Biochemist: The target is a Mov34/MPN/PAD-1 family protein from Micrococcaceae.

Target sequence: MRTLLTVWLAPTVWPTLTAEASRVAPRETGGVLLGWRAGQRIYITEAIGPGPHAAHGQTTFVPDADWQAERIAELYERSGRRLAYLGDWHTHPGGSPVPSEADRATLSTIAAYEPARCPRPVMGILGQPDGEEWRLQCHIFTPGTTLRRERVKRAQIIAIPSEDELQS

Starting minibinder sequence: LEKLYILDTDVDDDDDDDDNLLDKLLLKFLLEFLKARDKGGPPSLDDLEKSLYDAFKEHFKDDDNEDIKEEIENFVRMLKLLYR

Folding the sequences together gives this model.
């Protein structure tokens, strides 16, 4: 039985996440992760930011949901309708990329929200534990069974390099 | 490369050797593809898919491993979307 979960990031994803995280630090920001899932591999191909009317605080973040919905629909059509909601991402500016209890509760809530059709959502957290470089952890909600409790599993992350990163 | 993130997890890892090998093989072939592409002579993605399958088949000696074939196909589909 496979128990290791792997998240692959398309080349544009990491730059998108860090640019948005840096844009509003030390305030929180976040957004949505899109792509598809194939077995134990999760391919994040798009990351959507907070939207132009999001509210950013030191400990709070409220996304521009209408903008995000329109952006998701646009990306869905451009992908040839092969894109799926995978989960959420957010930042801990100056902090650890480890999920809080509230973050774990959010994952459980997303998993239970039937319209999202995402029973094993991903949460990407960008932290800044040394105050400078962003570091990513991805955690995936694993539903419970009669033999095992539900749990949040940390995933392996493989970031696909851009062509620019290969020209070192 | 900036990084290959292999993060410690709280999961049972004894049954994951085949998945780790596949991820390493996929990354190796991706890097070679991107290097060839940067030099202006990219291999076809169909050739990459075949090479991946042939390489993985040598490790398992099982021509009908449909799970691995499907995972390679999904990986190459991602590349086709990214690198038309």
């Amino acid at each position: 039985m496979r128990t290791l979960l792997t998240v692959w990031l398309a080349p544009t994803v990491w730059p998108t996440l860090t640019a948005e995280a840096s844009r509003v630090a030390p305030r929180e920001t976040g957004g949505v992760l899109l792509g598809w899932r194939a077995g134990q591999r999760i391919y994040i191909t798009e990351a959507i930011g907070p939207g132009p009317h999001a509210a950013h605080g030191q400990t709070t973040f409220v996304p521009d949901a209408d903008w995000q919905a329109e952006r998701i629909a646009e990306l869905y059509e451009r992908s040839g309708r092969r894109l799926a909601y995978l989960g959420d991402w957010h930042t801990h500016p100056g902090g650890s990329p480890v999920p809080s209890e509230a973050d774990r509760a959010t994952l459980s809530t997303i998993a239970a929200y039937e319209p999202a059709r995402c029973p094993r959502p991903v949460m990407g957290i960008l932290g800044q534990p040394d105050g400078e470089e962003w570091r990513l952890q991805c955690h995936i909600f694993t539903p419970g069974t009669t033999l095992r409790r539900e749990r949040v599993k940390r995933a392996q992350i493989i970031a696909i390099p851009s062509e620019d990163e290969l020209q070192s | 490369l900036e990084k290959l993130y292999i993060l410690d997890t709280d999961v049972d890892d004894d049954d994951d050797d085949d998945d780790n090998l596949l991820d390493k093989l996929l990354l190796k072939f991706l890097l070679e593809f991107l290097k060839a592409r940067d030099k202006g002579g990219p291999p076809s993605l169909d050739d990459l898919e075949k090479s991946l399958y042939d390489a993985f088949k040598e490790h398992f000696k099982d021509d009908d491993n449909e799970d691995i074939k499907e995972e390679i196909e999904n990986f190459v589909r991602m590349l086709k979307l990214l690198y038309r």

Structural biologist: The structures and binding effects are all computed rather than measured, so they may be mistaken.

Biochemist: What happens when the binder takes L7V and D16E?

Structural biologist: Predicted binding is essentially unchanged. Both are loop positions. L7 rests against the target's I157, a contact the shorter valine loses, while D16 only grazes the target's M1 and R2, and glutamate finds no steady partner. These contacts seem to matter little, and the starting design remains the incumbent.

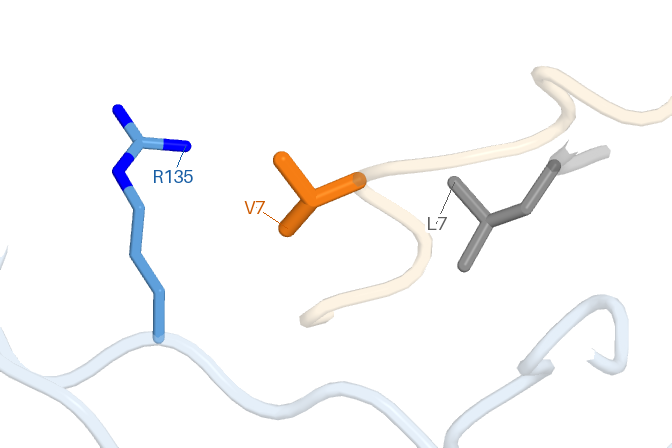
L7V near the target's R135, with the old binder laid onto the new pose; old side chains are gray, new ones orange and target residues blue. Throughout, dashed lines are the polar contacts of just the one model drawn; the text counts only contacts that most of the models share.

Biochemist: How about F75I with Y83V, both in helix 4?

Structural biologist: That candidate is predicted to bind worse. F75 lies against the target's W8 and Y43, and Y83 skims its P11, I160, P161 and E163. The candidate has no reliable pose, so its contacts are unknown. Losing a ring beside two target aromatics could be costly, but either swap might be responsible.

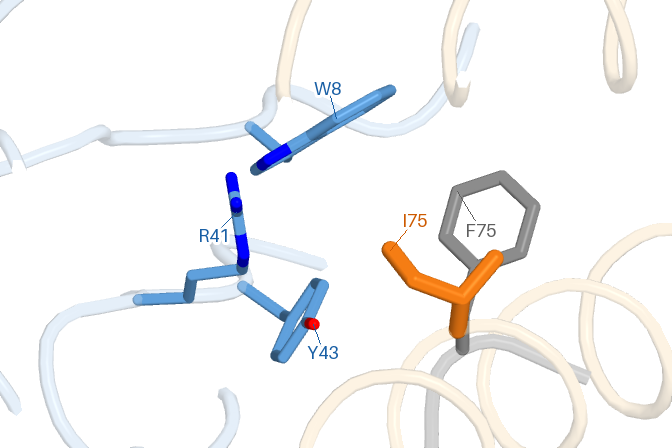
F75I with the target's W8, R41 and Y43.

Biochemist: And L31F with L34N in helix 2?

Structural biologist: It scores below the incumbent. Both leucines touch the target's P161, and L34 also reaches its L166. The new binding mode is uncertain. Phenylalanine may crowd the proline, or polar asparagine may be a poor partner for this greasy surface.

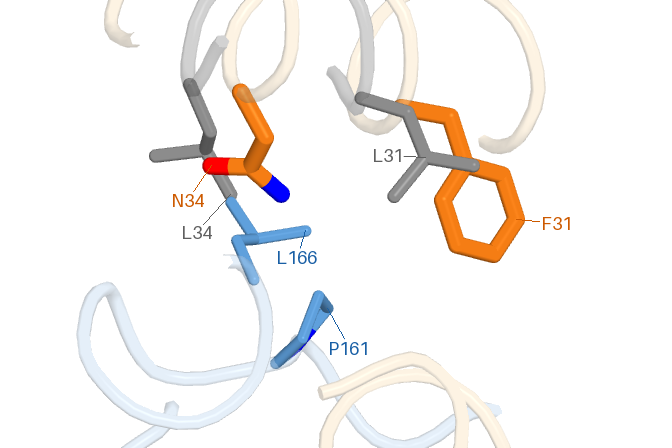
L34N and L31F by the target's P161 and L166, with the candidate laid onto the earlier pose.

Biochemist: Suppose L34M is paired with D19G.

Structural biologist: Predicted binding stays about level. Methionine keeps the contact with the target's L166, though not P161. In the loop, glycine gives up D19's salt bridge to the target's R2 but retains the backbone hydrogen bond to its R41. The binder's V11 also picks up the target's R154. The salt bridge looks dispensable and position 34 seems to accept another hydrophobic chain, but neither swap is kept.

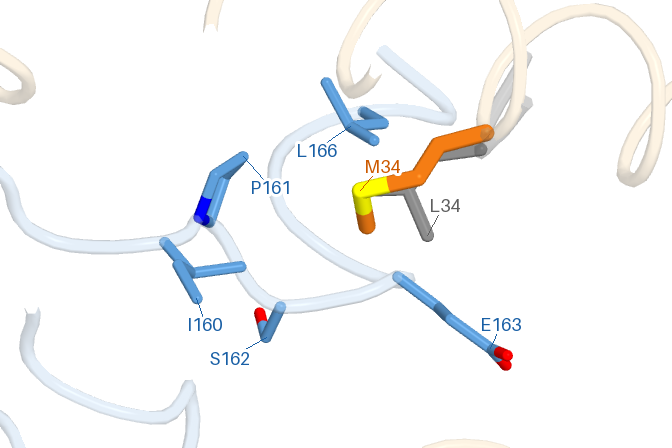
L34M beside the target's I160, P161, E163 and L166.

Biochemist: What do D8N, F75Y and M78E do together?

Structural biologist: They give a poorer predicted binder. Loop residue D8 has only a glancing contact with the target's R154, whereas M78 nestles among its W36, Y43 and I160. No trustworthy pose emerges. Burying a charge there is probably expensive, and a hydroxyl on F75 might fit badly too, but the effects cannot be separated.

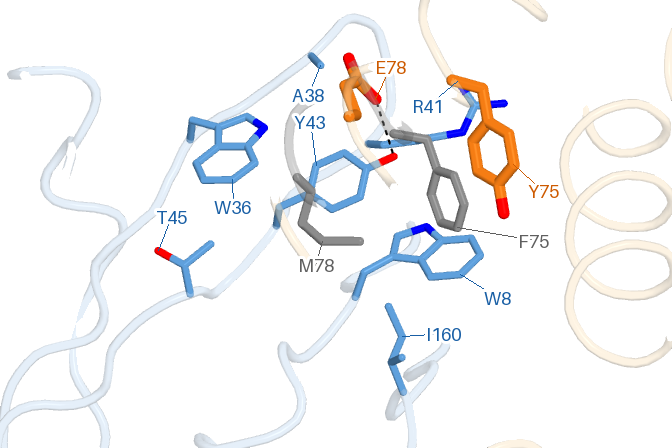
M78E and F75Y among the target's W8, W36, Y43 and I160.

Biochemist: What about E71D and F75H?

Structural biologist: Predicted binding is reduced. In helix 4, E71 forms a salt bridge with the target's R41, which the shorter aspartate may struggle to reach. Histidine offers the target's W8 and Y43 a smaller, more polar ring than phenylalanine. Both explanations are guesses, since the candidate cannot be placed with confidence.

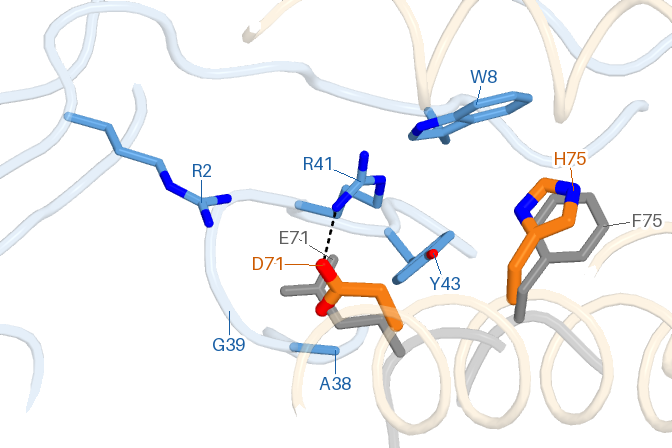
E71D and F75H near the target's W8, R41 and Y43.

Biochemist: In helix 1, how do K3M and I6D fare?

Structural biologist: The candidate scores about the same as the incumbent. Before and after, position 3 just brushes the target's A159, and position 6 its I157. The binder's L7 loses the target's I157, and its D23 loses the target's W8, with no evident net cost. Such different chemistry being tolerated suggests that both swapped positions are peripheral.

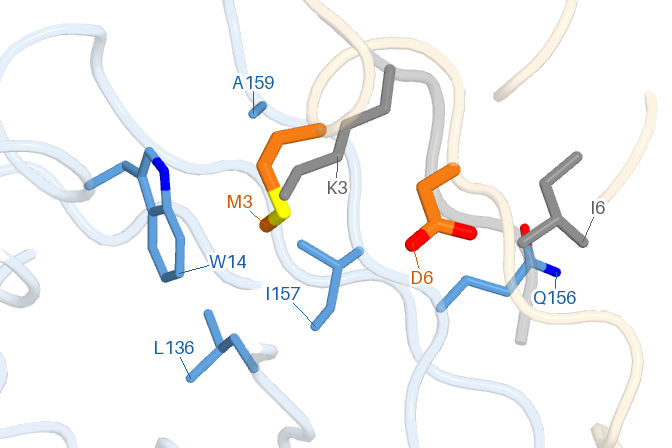
K3M and I6D near the target's I157 and A159.

Biochemist: And I6V with L7F?

Structural biologist: There is no real change in predicted binding. Valine, like isoleucine, only skims the target's I157. F7 keeps L7's contact with that residue, adds a backbone hydrogen bond to it and reaches the target's W14, while the binder's D23 loses the target's W8. The extra contacts bring no net gain, so the incumbent stays.

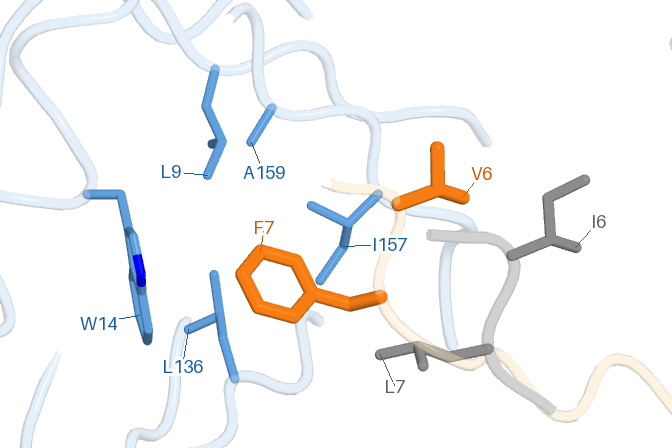
L7F and I6V near the target's W14 and I157, with the old binder laid onto the new pose.

Biochemist: Back in helix 4, what of L81A and Y83Q?

Structural biologist: This is expected to be a weaker binder. L81 leans on the target's W36, and alanine would probably leave much of that ring uncovered. Glutamine also removes Y83's ring from beside the target's P11 and P161. Without a dependable pose, I cannot say which matters more.

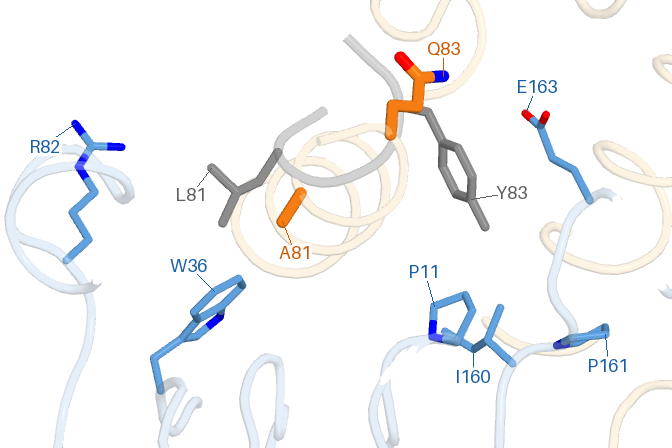
Y83Q and L81A with the target's P11, W36, I160 and P161.

Biochemist: What if the pair is N20D and Y83F?

Structural biologist: It is predicted to bind worse, and its placement is unresolved. Loop residue N20 lightly touches the target's L4, and aspartate adds charge to an already very acidic stretch of the binder. Phenylalanine removes only Y83's hydroxyl. The faint original contacts do not explain the decline.

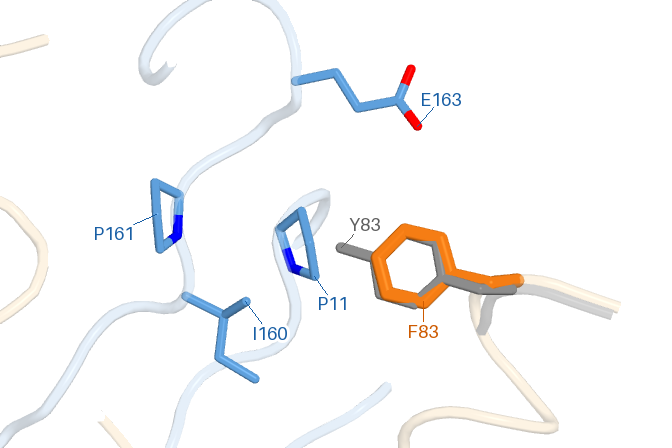
Y83F by the target's P11, I160, P161 and E163.

Biochemist: How does E2K do alongside L81F?

Structural biologist: Predicted binding is improved, and this candidate becomes the incumbent. Position 2, in helix 1, has no lasting target contact as either residue. L81 touches only the target's W36, but F81 reaches its T45, S79 and L83 as well. The broad ring plausibly fills a largely nonpolar hollow, although the swap is not tested alone.

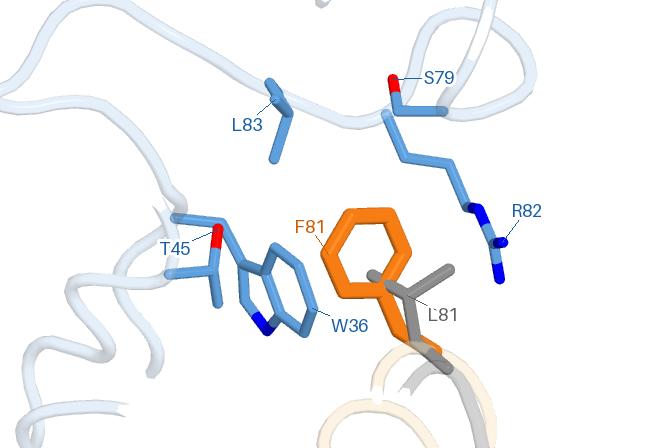
L81F among the target's W36, T45, S79 and L83.

Biochemist: On that background, what comes of L30I, L31I and M78Q?

Structural biologist: The candidate scores far below the incumbent, with no credible pose. In helix 2, L30 meets the target's I160 and L31 its P161. Isoleucine branches closer to the backbone and may spoil that fit. Glutamine at 78 would put a polar amide among the target's W36, Y43 and I160. Any of the three could contribute.

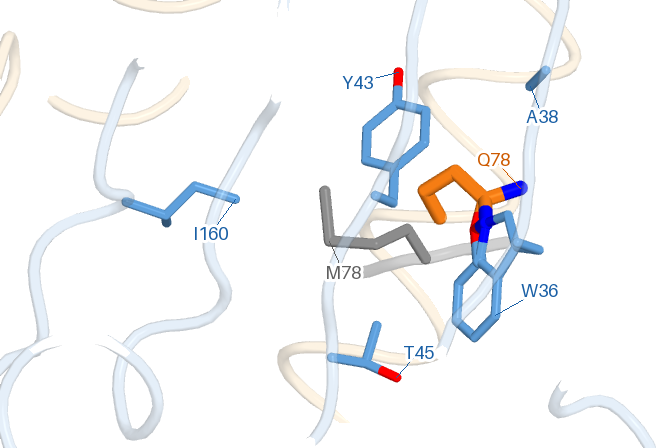
M78Q with the target's W36, Y43 and I160.

Biochemist: And Y5L with Y83R?

Structural biologist: That is expected to be a much weaker binder. Y5, in helix 1, makes a backbone hydrogen bond with the target's A159, which leucine could in principle keep. Arginine brings a charge to where Y83 grazes the target's nonpolar P11, I160 and P161. The pose is too uncertain to interpret. Every candidate that replaces Y83 has scored lower, though always with another swap present.

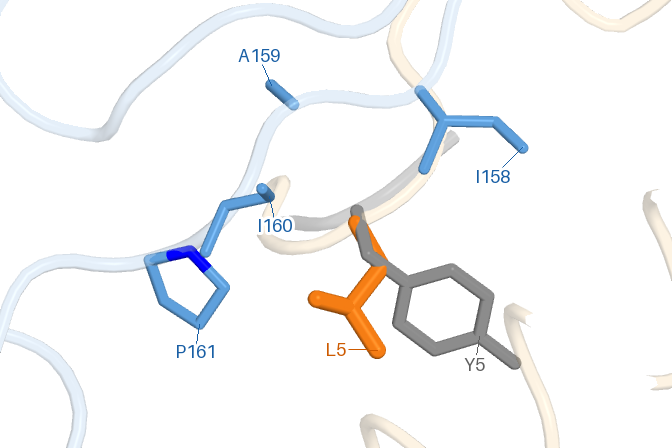
Y5L beside the target's I158, A159, I160 and P161.

Biochemist: What about K3L and L30Q?

Structural biologist: Predicted binding is greatly reduced, and no convincing complex forms. K3 has no steady target contact in the incumbent, and methionine was tolerated there earlier. Suspicion therefore falls on L30Q, which replaces a hydrophobic partner of the target's I160 with a polar one.

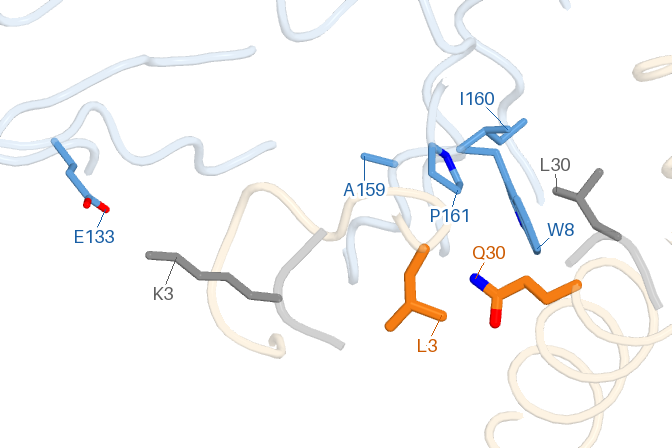
K3L and L30Q near the target's A159, I160 and P161, with the candidate laid onto the earlier pose.

Biochemist: How do E71Q, R77M and M78L work out in helix 4?

Structural biologist: They make a better predicted binder, and all three are carried forward. Q71 trades the salt bridge with the target's R41 for a hydrogen bond, and also touches its A38 and bonds to that residue's backbone. Where R77 only brushes the target's W36 and R82, M77 settles against both, perhaps helped by removing a positive charge beside an arginine. L78 keeps the target's W36 and Y43 but lets go of I160. Elsewhere, the binder's D14 gains a salt bridge to the target's R2, and its N74 a hydrogen bond to the target's W36. No single swap can take the credit.

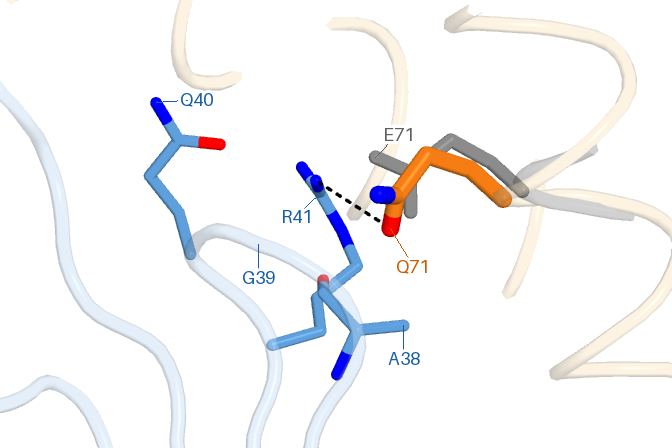
E71Q with the target's A38, G39, Q40 and R41.

Biochemist: What do the loop swaps L1Y and D14E do?

Structural biologist: They leave predicted binding about where it is. Tyrosine keeps L1's contact with the target's L166 and adds its E165, while E14 loses D14's salt bridge to the target's R2. Either the effects cancel or both are minor, and the incumbent stands.

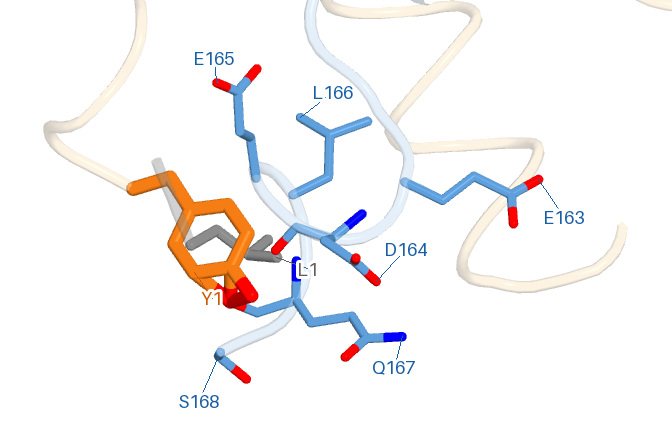
L1Y beside the target's E165 and L166.

Biochemist: And Y5D with L27Y?

Structural biologist: This candidate scores above the incumbent and replaces it. In helix 2, L27 only skims the target's W8 and I158, whereas Y27 sits firmly against both and extends to P161. The binder's D23 gains contact with the target's I158, and its L31 with P161. Meanwhile, D5 gives up Y5's contacts and hydrogen bonds with the target's A159 and E165. The binder's L1 and L7 also lose their contacts, and D14 its salt bridge. I infer that closer packing along helix 2 outweighs those losses, though neither swap is isolated.

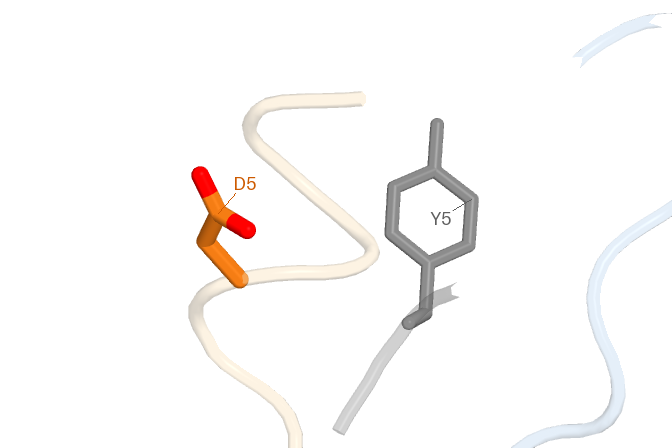
Y5D, with the old binder laid onto the new pose and no target residue close enough to be drawn.

Biochemist: Which design comes out best overall?

Structural biologist: That one, carrying E2K, Y5D, L27Y, E71Q, R77M, M78L and L81F. It is predicted to bind far better than the starting design, and its interface is modelled with confidence.

Final sequence: LKKLDILDTDVDDDDDDDDNLLDKLLYKFLLEFLKARDKGGPPSLDDLEKSLYDAFKEHFKDDDNEDIKEQIENFVMLLKFLYR

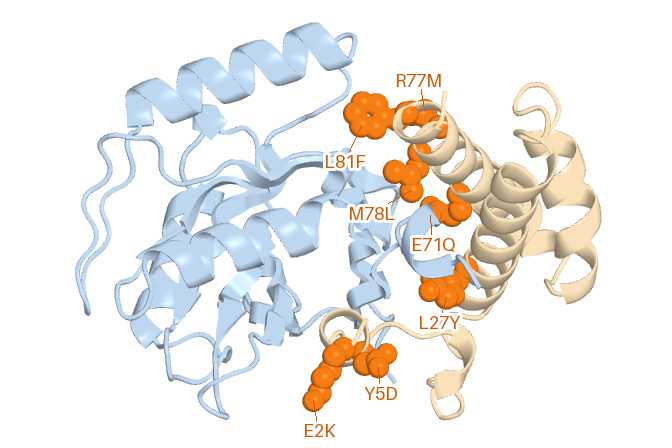
The whole final complex, with the target pale blue, the binder pale orange and side chains that differ from the start as orange spheres.

Biochemist: So what does this target want from a binder?

Structural biologist: The predictions favor two helices covering its hydrophobic strand residues and the neighboring loops. In binder helix 2, that means L26 and an aromatic Y27 against the target's W8, leucines at 30 and 31 against its I160 and P161, and leucine or methionine at 34 against its L166. In helix 4, they favor phenylalanine at 75 against the target's W8, and nonpolar M77, L78 and a large F81 around its W36.

Polar contacts border this core. The binder's D23 pairs with the target's T6 and R41, Q71 with its A38 and R41, R37 with its E163, and D38 with its Q167. Of these, only position 71 is varied. The binder's N-terminal segment and acidic loop appear to offer little to gain.

The predictions argue against polar side chains at binder positions 30, 34 and 78, shrinking 81, and replacing F75 or Y83. Because the swaps always come in combination, each of these preferences remains an inference.